A tryptophan in a surface loop, flanked by a phenylalanine and a lysine, marked the binding site on the TlpA disulfide reductase family protein of Xanthocytophaga flavus. The binder was a helical minibinder of 63 residues. All structures and binding effects described here were inferred by computation, not observed in experiments.

Target sequence: MAPDFVQSDTAGRQVHLSDFKGKYVLVDFWASWCSPCRQESPYLVKAYQQFKNKNFTILSISLDKNATNWQKAITADKLTWTHVSDLNFWKNAVAVQYSVDSIPFNLLLDPAGKIIALNLRTDAIEETLKAVLK

Starting binder: RYSEDLEELFDFLEDMFDEFQDRRDELADNGDDDDEELIRELEEIMQMLSQMTMFIMRLIRNQ

In silico complex, binder last:
Amino acid sequence: MAPDFVQSDTAGRQVHLSDFKGKYVLVDFWASWCSPCRQESPYLVKAYQQFKNKNFTILSISLDKNATNWQKAITADKLTWTHVSDLNFWKNAVAVQYSVDSIPFNLLLDPAGKIIALNLRTDAIEETLKAVLK
Amino acid sequence: RYSEDLEELFDFLEDMFDEFQDRRDELADNGDDDDEELIRELEEIMQMLSQMTMFIMRLIRNQ
Repeated sequence: MAPDFVQSDTAGRQVHLSDFKGKYVLVDFWASWCSPCRQESPYLVKAYQQFKNKNFTILSISLDKNATNWQKAITADKLTWTHVSDLNFWKNAVAVQYSVDSIPFNLLLDPAGKIIALNLRTDAIEETLKAVLK
Repeated sequence: RYSEDLEELFDFLEDMFDEFQDRRDELADNGDDDDEELIRELEEIMQMLSQMTMFIMRLIRNQ
């Protein structure tokens, strides 16, 4: 079971992981300054657009320190799902809690919050979602 | 003392990352085409610093 957490979205509202119970959730760790993360953005966008209406969403956690760069990257890469951060770089509380020491990194949760996949990259994101979503 | 040295190193590298990011952002906001190569070089330095801070953070967490 994935531990619950809370961080603020781009408007300053608190978002809990538990708010997403009942959906498949890809929890994504990234940053605007992370070149390999930016290279994954098109694959995340493709998966989101294909599956967002099939009980699926993405929750992205940013290791950014600068809110402007964070928001610019969201817009530039078309990352139109929920984004949270505490703007604390590698000391981001969720990244510490989940022992994330490399980005990009992600985990896929089922509707009960159980971790069912780790660190899906490129085409594996879509392939895995096709297998678990109908 | 060892863990204090690692945290000081992390903080130093993070400060360096911030300084290079601020400088990169200033140049990008100016929009001067003559600065494109310098911006790219600053971005490469930032990428190296982020990898170094991540490695140091990993050492801190393994104590």

The binder's first helix initially met the target's W33, K65, N69 and the F89, W90, K91 stretch. Its second helix shared several of these partners and also reached the target's V100 and D101. Each variant was built on and compared with the template, the best design up to that point.

## Variant 1: R61->K

The binder's R61, in helix 2, hydrogen-bonded to the backbone of target V100 and lay against D101. R61->K left predicted binding flat against the template, which was retained. The lysine only grazed target V96 and S99, while binder E7 gained a salt bridge to target K91, and binder S50 a hydrogen bond to target W90. The arginine's contacts appeared replaceable.

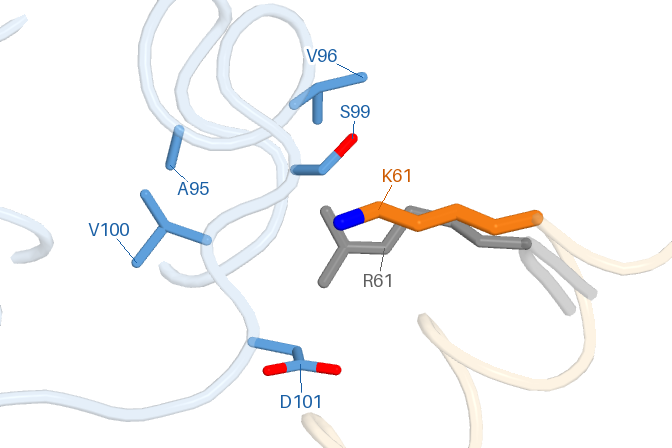
R61->K near target V96, S99, V100 and D101, with the old side chain gray, the new one orange and target residues blue. Here and below, any dashes link polar atoms that lie close in one sampled model; only those that persist from model to model count as bonds in the text.

## Variant 2: F10->A

The binder's F10, in helix 1, rested on target W90 and K91. Computed binding for F10->A was essentially unaltered, and the template stayed. Alanine made no lasting contact, but binder S50 and T53 engaged target F89 and W90 more fully, perhaps compensating for the missing ring.

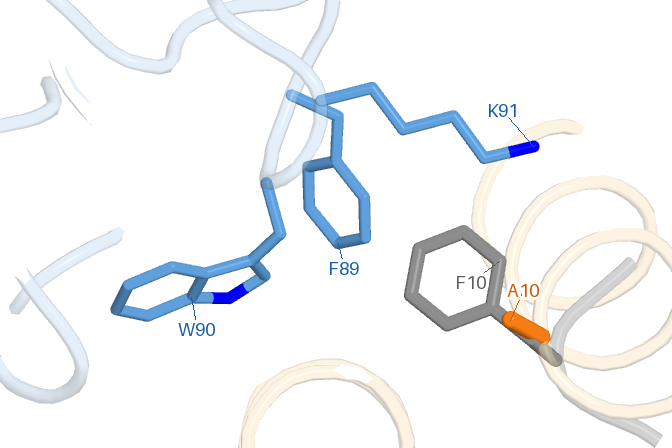
F10->A beside target F89, W90 and K91.

## Variant 3: R61->Q

Glutamine replaced the binder arginine that touched target V100 and D101, removing its charge. For the R61->Q variant, predicted affinity held steady, so R61 remained. The glutamine could not be placed reliably, which left only a tentative suggestion that the charge was dispensable.

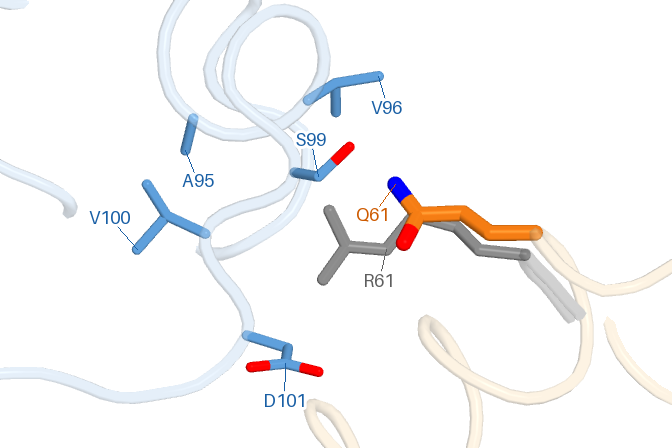
R61->Q near target V96, S99, V100 and D101.

## Variant 4: M57->E and R61->K

In binder helix 2, M57 leaned on target K91, and R61 on V100 and D101. Together, M57->E and R61->K left modelled binding level with the template, and neither was kept. E57 formed a salt bridge with target K91, and K61 bonded to the backbone of target V96. Binder E7 also paired with K91 as binder D11 let go, so the lysine may simply have exchanged acidic partners.

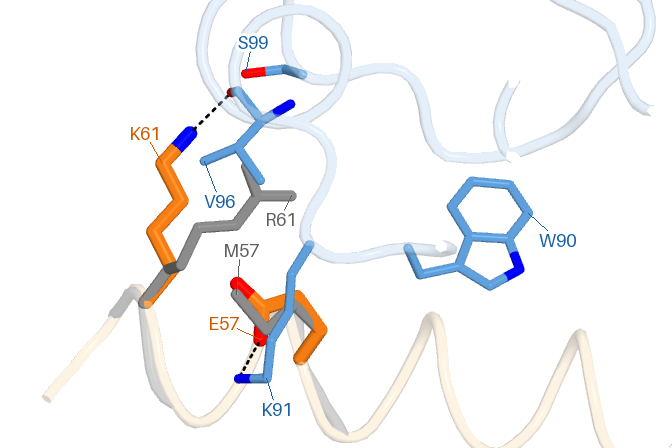
M57->E and R61->K near target W90, K91, V96 and S99, with the old binder laid onto the new pose.

## Variant 5: M52->L

The binder's M52, in helix 2, had no persistent contact with the target. Computed for M52->L, binding was about the same, and the template stood. Leucine made no lasting contact either, as might be expected of a conservative exchange outside the interface.

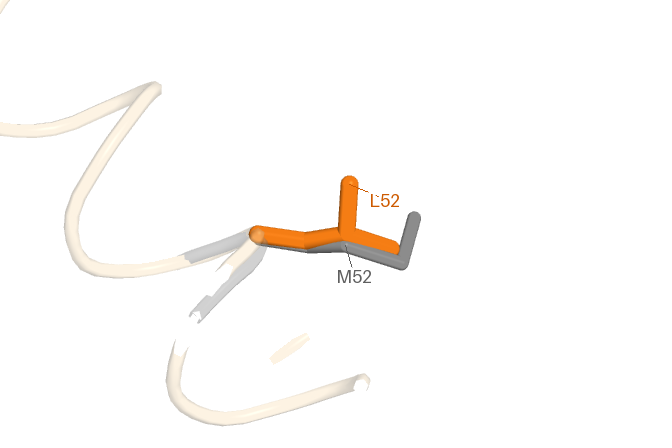
M52->L, with no target residue close enough to be drawn.

## Variant 6: S50->V

The binder's S50, in helix 2, touched target W33 and formed a backbone hydrogen bond with W90. For the S50->V variant, predicted affinity improved, and it became the template. Valine lay against both W33 and F89 of the target, where a compact nonpolar group probably suited the rings better than a hydroxyl. Elsewhere, binder E7 paired with target K91, while binder Q47 and R61 bonded to the backbones of target W33 and W90, respectively.

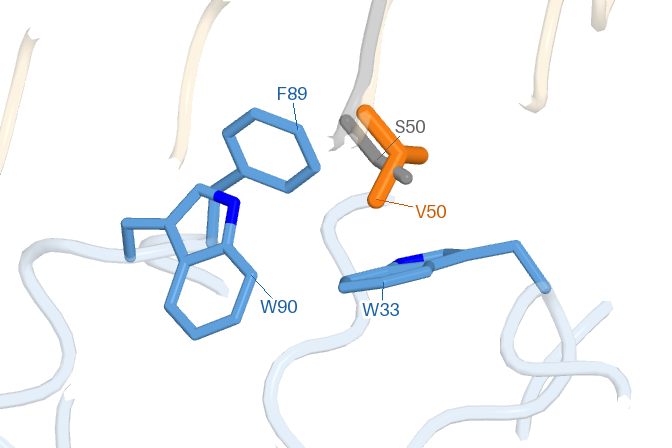
S50->V among target W33, F89 and W90.

## Variant 7: E14->Y

The binder's E14, in helix 1, lay against target K65 and F89 and formed a salt bridge with the lysine. E14->Y sent predicted binding down against the template and was discarded. No dependable pose emerged for the tyrosine. Its ring may have been too bulky for the space between these target residues.

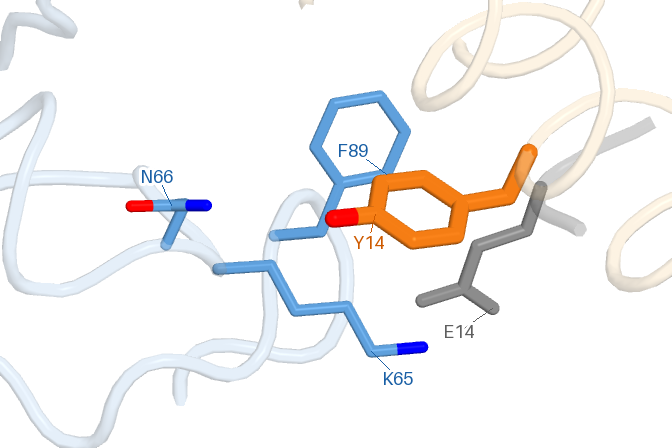
E14->Y near target K65, N66 and F89.

## Variant 8: D25->N

The binder's D25, in helix 1, hydrogen-bonded to N69 on a target helix. The computation for D25->N gave tighter binding, and the substitution was carried forward. Asparagine kept the same hydrogen bond, so the contacts did not explain the gain. Shedding a negative charge from an acidic helix may have helped.

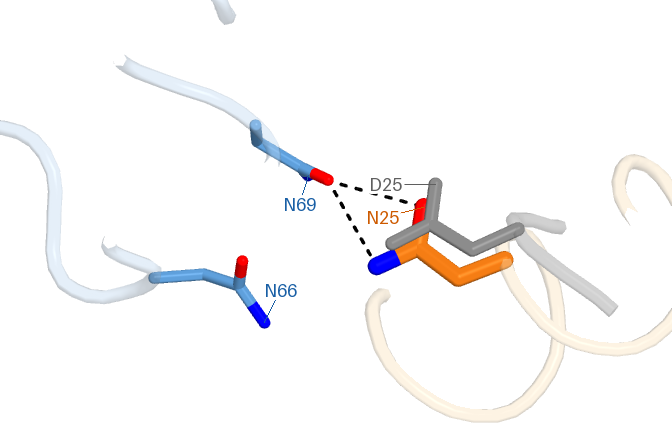
D25->N beside target N66 and N69.

## Variant 9: D11->N and Q21->S

In binder helix 1, D11 formed a salt bridge with target K91, while Q21 brushed target W33, N66 and N69. With D11->N and Q21->S, predicted affinity declined, and both were dropped. N11 held K91 through a hydrogen bond alone, and S21 only skimmed N69. The lost charge pairing or the shorter reach could have been responsible.

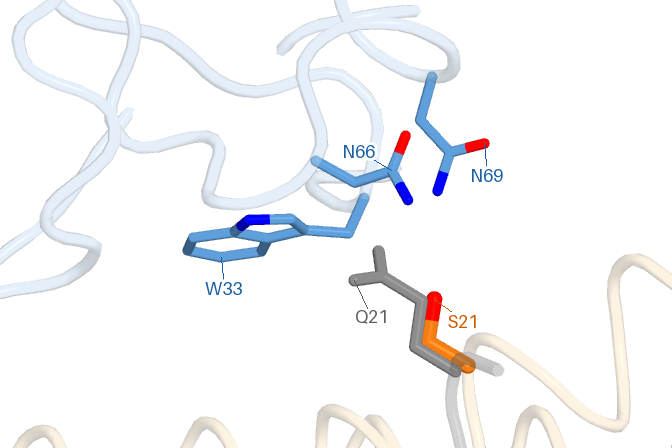
Q21->S near target W33, N66 and N69.

## Variant 10: M57->P

In the template, binder M57 covered target W90 and K91. M57->P drove predicted binding far down, and the template was retained. The model gave no trustworthy pose. Proline lacks the backbone hydrogen that a helix uses for bonding, so it probably distorted helix 2 as well as removing methionine's packing.

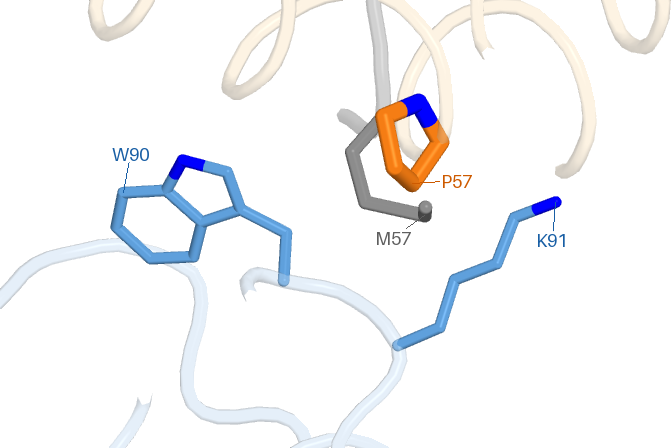
M57->P beside target W90 and K91.

## Variant 11: F17->M

The binder's F17, in helix 1, nestled against target W33, K65 and F89. Computed binding for F17->M was much weaker, and phenylalanine stayed. Methionine's position was uncertain. Although also hydrophobic, its flexible chain presumably could not replace a flat, rigid ring among the target's aromatic side chains.

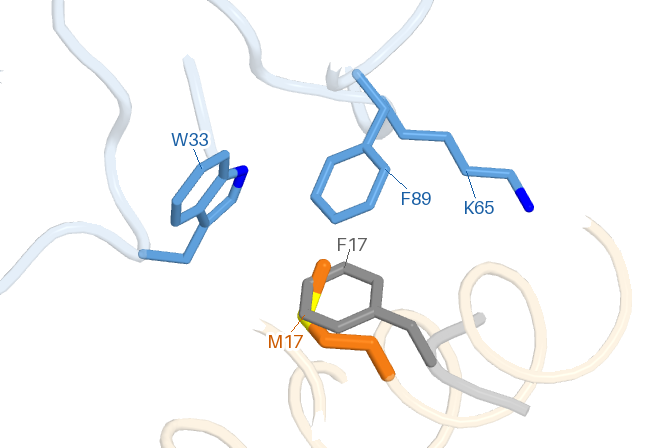
F17->M among target W33, K65 and F89.

## Variant 12: Q47->E

The binder's Q47, in helix 2, hydrogen-bonded to the backbone of target W33. For the Q47->E variant, predicted affinity held steady, and the template did not change. Glutamate lost the bond and made only glancing contact with target S35, suggesting that the bond had contributed little.

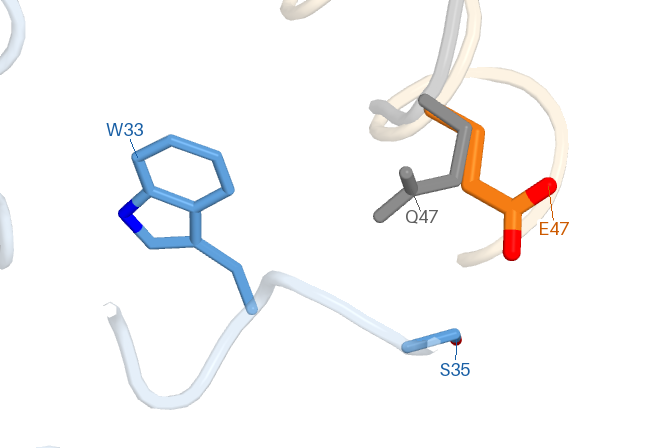
Q47->E near target W33 and S35.

## Variant 13: M54->G and M57->F

Two methionines of binder helix 2 shared target W90, with M54 also touching target S102 and M57 touching K91. M54->G with M57->F raised predicted binding, and the pair entered the template. F57 spread across target W90, K91 and V96, while G54 hardly met W90. Binder V50 gained a backbone hydrogen bond with W90, and binder R61 lost its bond to that residue. Glycine may have made room while the ring supplied a broader nonpolar surface, although their effects were not separated.

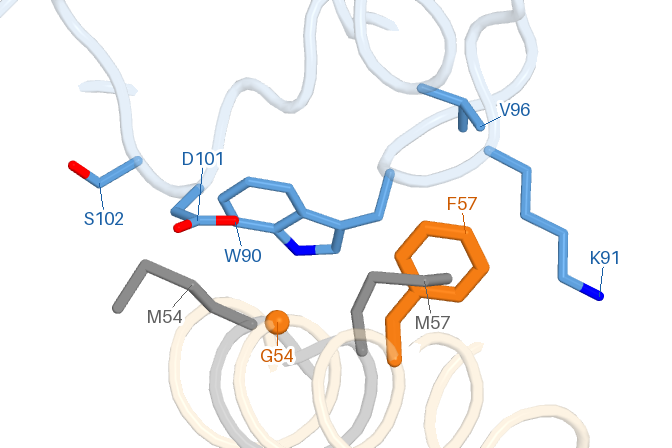
M54->G and M57->F near target W90, K91, V96, D101 and S102.

## Variant 14: V50->M and R58->Y

Binder V50 contacted target W33, F89 and W90, and binder R58 lay on target D101 and bonded to its backbone. Computed for V50->M with R58->Y, binding was weaker, and neither was adopted. M50 kept W33 and W90 but lost F89, which binder F10 picked up. Y58 still touched D101, without the hydrogen bond. Crowding at position 50, or the loss of a bonding, positive side chain beside the aspartate, might explain the decline.

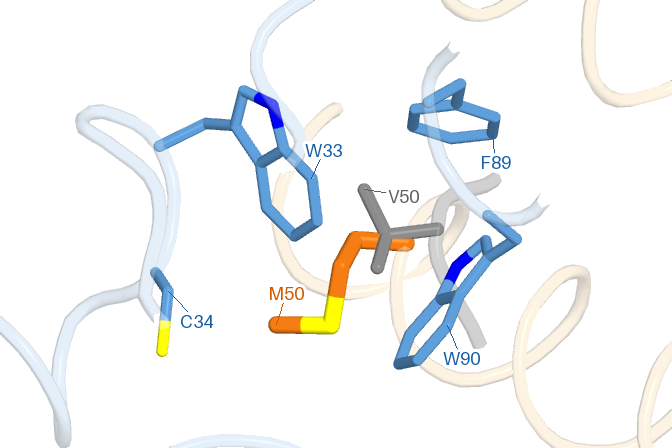
V50->M among target W33, C34, F89 and W90.

## Variant 15: E14->S

Serine replaced binder E14, which still touched target F89 and formed a salt bridge with K65. For the E14->S variant, predicted affinity improved, making it the template. Serine hydrogen-bonded to K65 and kept contact with F89. Binder Q21 settled onto target N69, while binder V50 stopped packing against target W90. Taken with the tyrosine result, this suggested that small size and polarity mattered more here than charge.

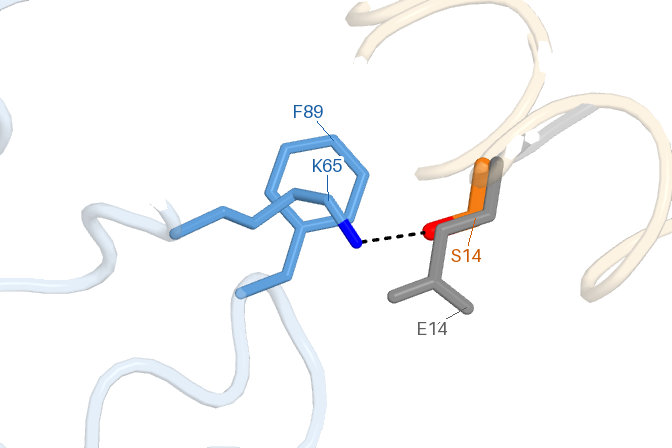
E14->S beside target K65 and F89.

## Variant 16: Q47->E

Binder Q47, still bonded to the backbone of target W33, was changed to glutamate in the updated template. Q47->E again left predicted binding flat and was not kept. This time glutamate had no lasting target contact, reinforcing the inference that the bond was optional.

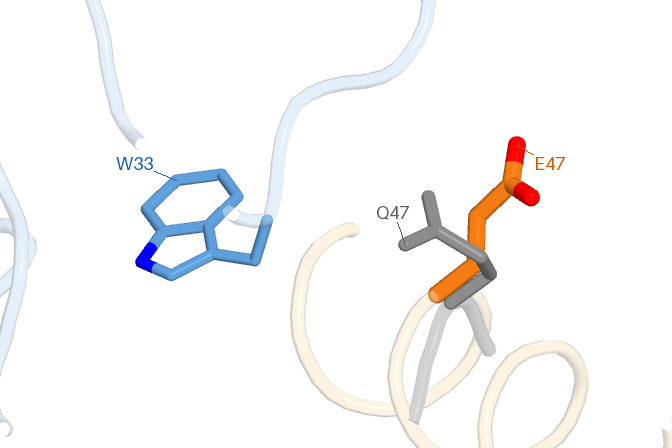
Q47->E near target W33.

## Variant 17: Q21->E and Q51->N

Binder Q21 rested on target N69, whereas Q51, in helix 2, had no regular target partner. Computed binding for Q21->E with Q51->N was far weaker, and both were rejected. E21 touched and hydrogen-bonded to N69 but came close to the target's negatively charged D64, and binder S14 lost its bond to target K65. N51 remained unengaged. Repulsion between the two acids was the likeliest cause, though neither substitution was tested alone.

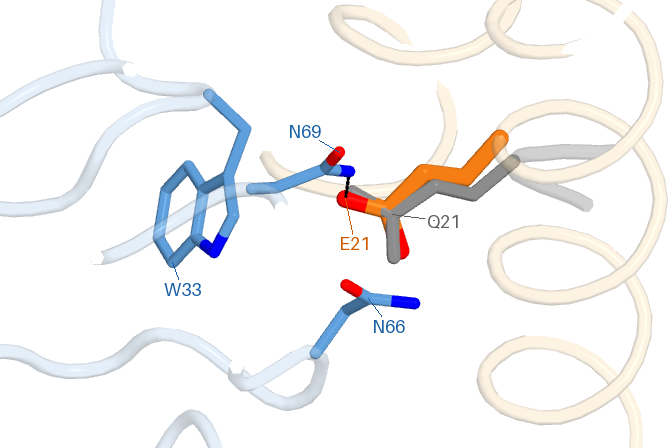
Q21->E near target W33, N66 and N69.

## Variant 18: E7->T and Q47->N

Binder E7, in helix 1, formed a salt bridge with target K91, and binder Q47 bonded to the backbone of target W33. With E7->T and Q47->N, predicted affinity held steady, and the template was retained. Neither new residue maintained contact with the target, implying that both interactions were peripheral.

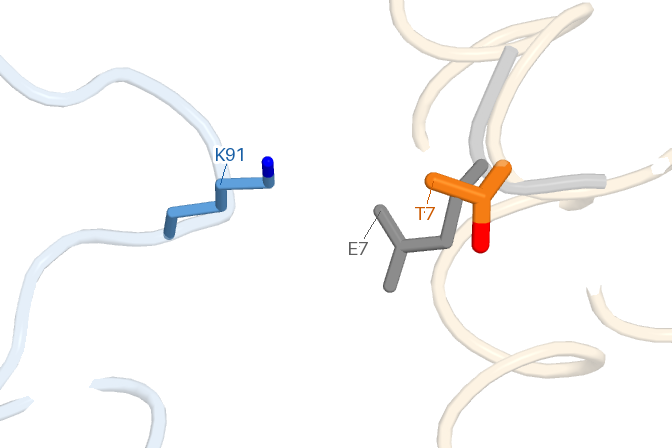
E7->T near target K91.

## Variant 19: V50->G and T53->A

In binder helix 2, V50 touched target W33 and F89 and formed a backbone hydrogen bond with W90. Binder T53 touched F89 and also bonded to W90. V50->G with T53->A put predicted binding above the template, and both were kept.

G50 preserved the backbone bond, A53 still met F89, and binder Q47 now lay on target S35 and bonded to its backbone. Salt bridges from binder E7 and D29 to target K91 and K72, respectively, disappeared, as did binder R58's bond to the backbone of target D101. The smaller pair may have let the helix sit closer to the rings, a different fit from the packing that valine had offered over serine.

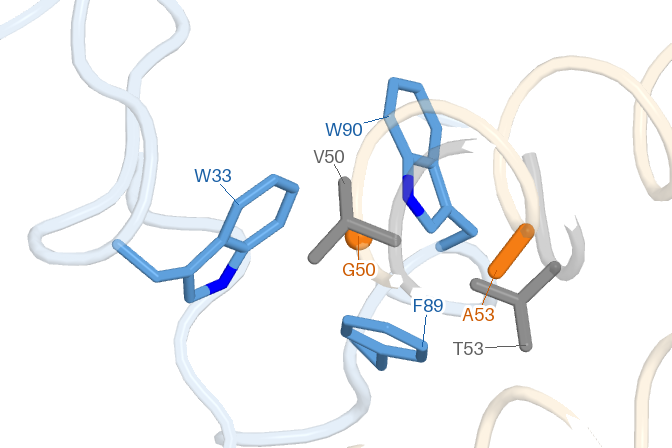
V50->G and T53->A among target W33, F89 and W90.

## What the predictions favored

The best design overall was variant 19, which had a confidently modelled interface and was predicted to bind far better than the starting binder. Relative to the start, it carried E14->S, D25->N, S50->G, T53->A, M54->G and M57->F.

Final binder: RYSEDLEELFDFLSDMFDEFQDRRNELADNGDDDDEELIRELEEIMQMLGQMAGFIFRLIRNQ

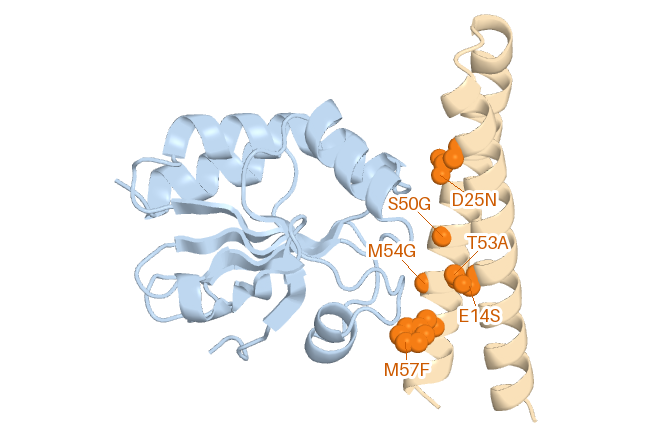
The final complex, with the target pale blue, the binder pale orange and side chains that differ from the start shown as orange spheres.

The predictions favored a binder organized around the target's W33, F89 and W90. A phenylalanine at binder position 17 served W33 and F89, and another at 57 covered W90, K91 and V96. Very small residues suited binder positions 50, 53 and 54, although these changes, like F57, were only tested in pairs. Along binder helix 1, the preferred groups were a small polar residue at 14 facing target K65 and neutral amides at 21 and 25 facing target N69. Binder D18 also paired with K65 but was never varied.

Binder positions 7, 10, 47, 52 and 61 tolerated the substitutions tried, whereas variants that included changes to D11 or R58 fared worse. The computations argued against bulk at binder position 14, a flexible chain in place of the ring at 17, proline at 57 and, probably, an acid at 21 close to the target's D64.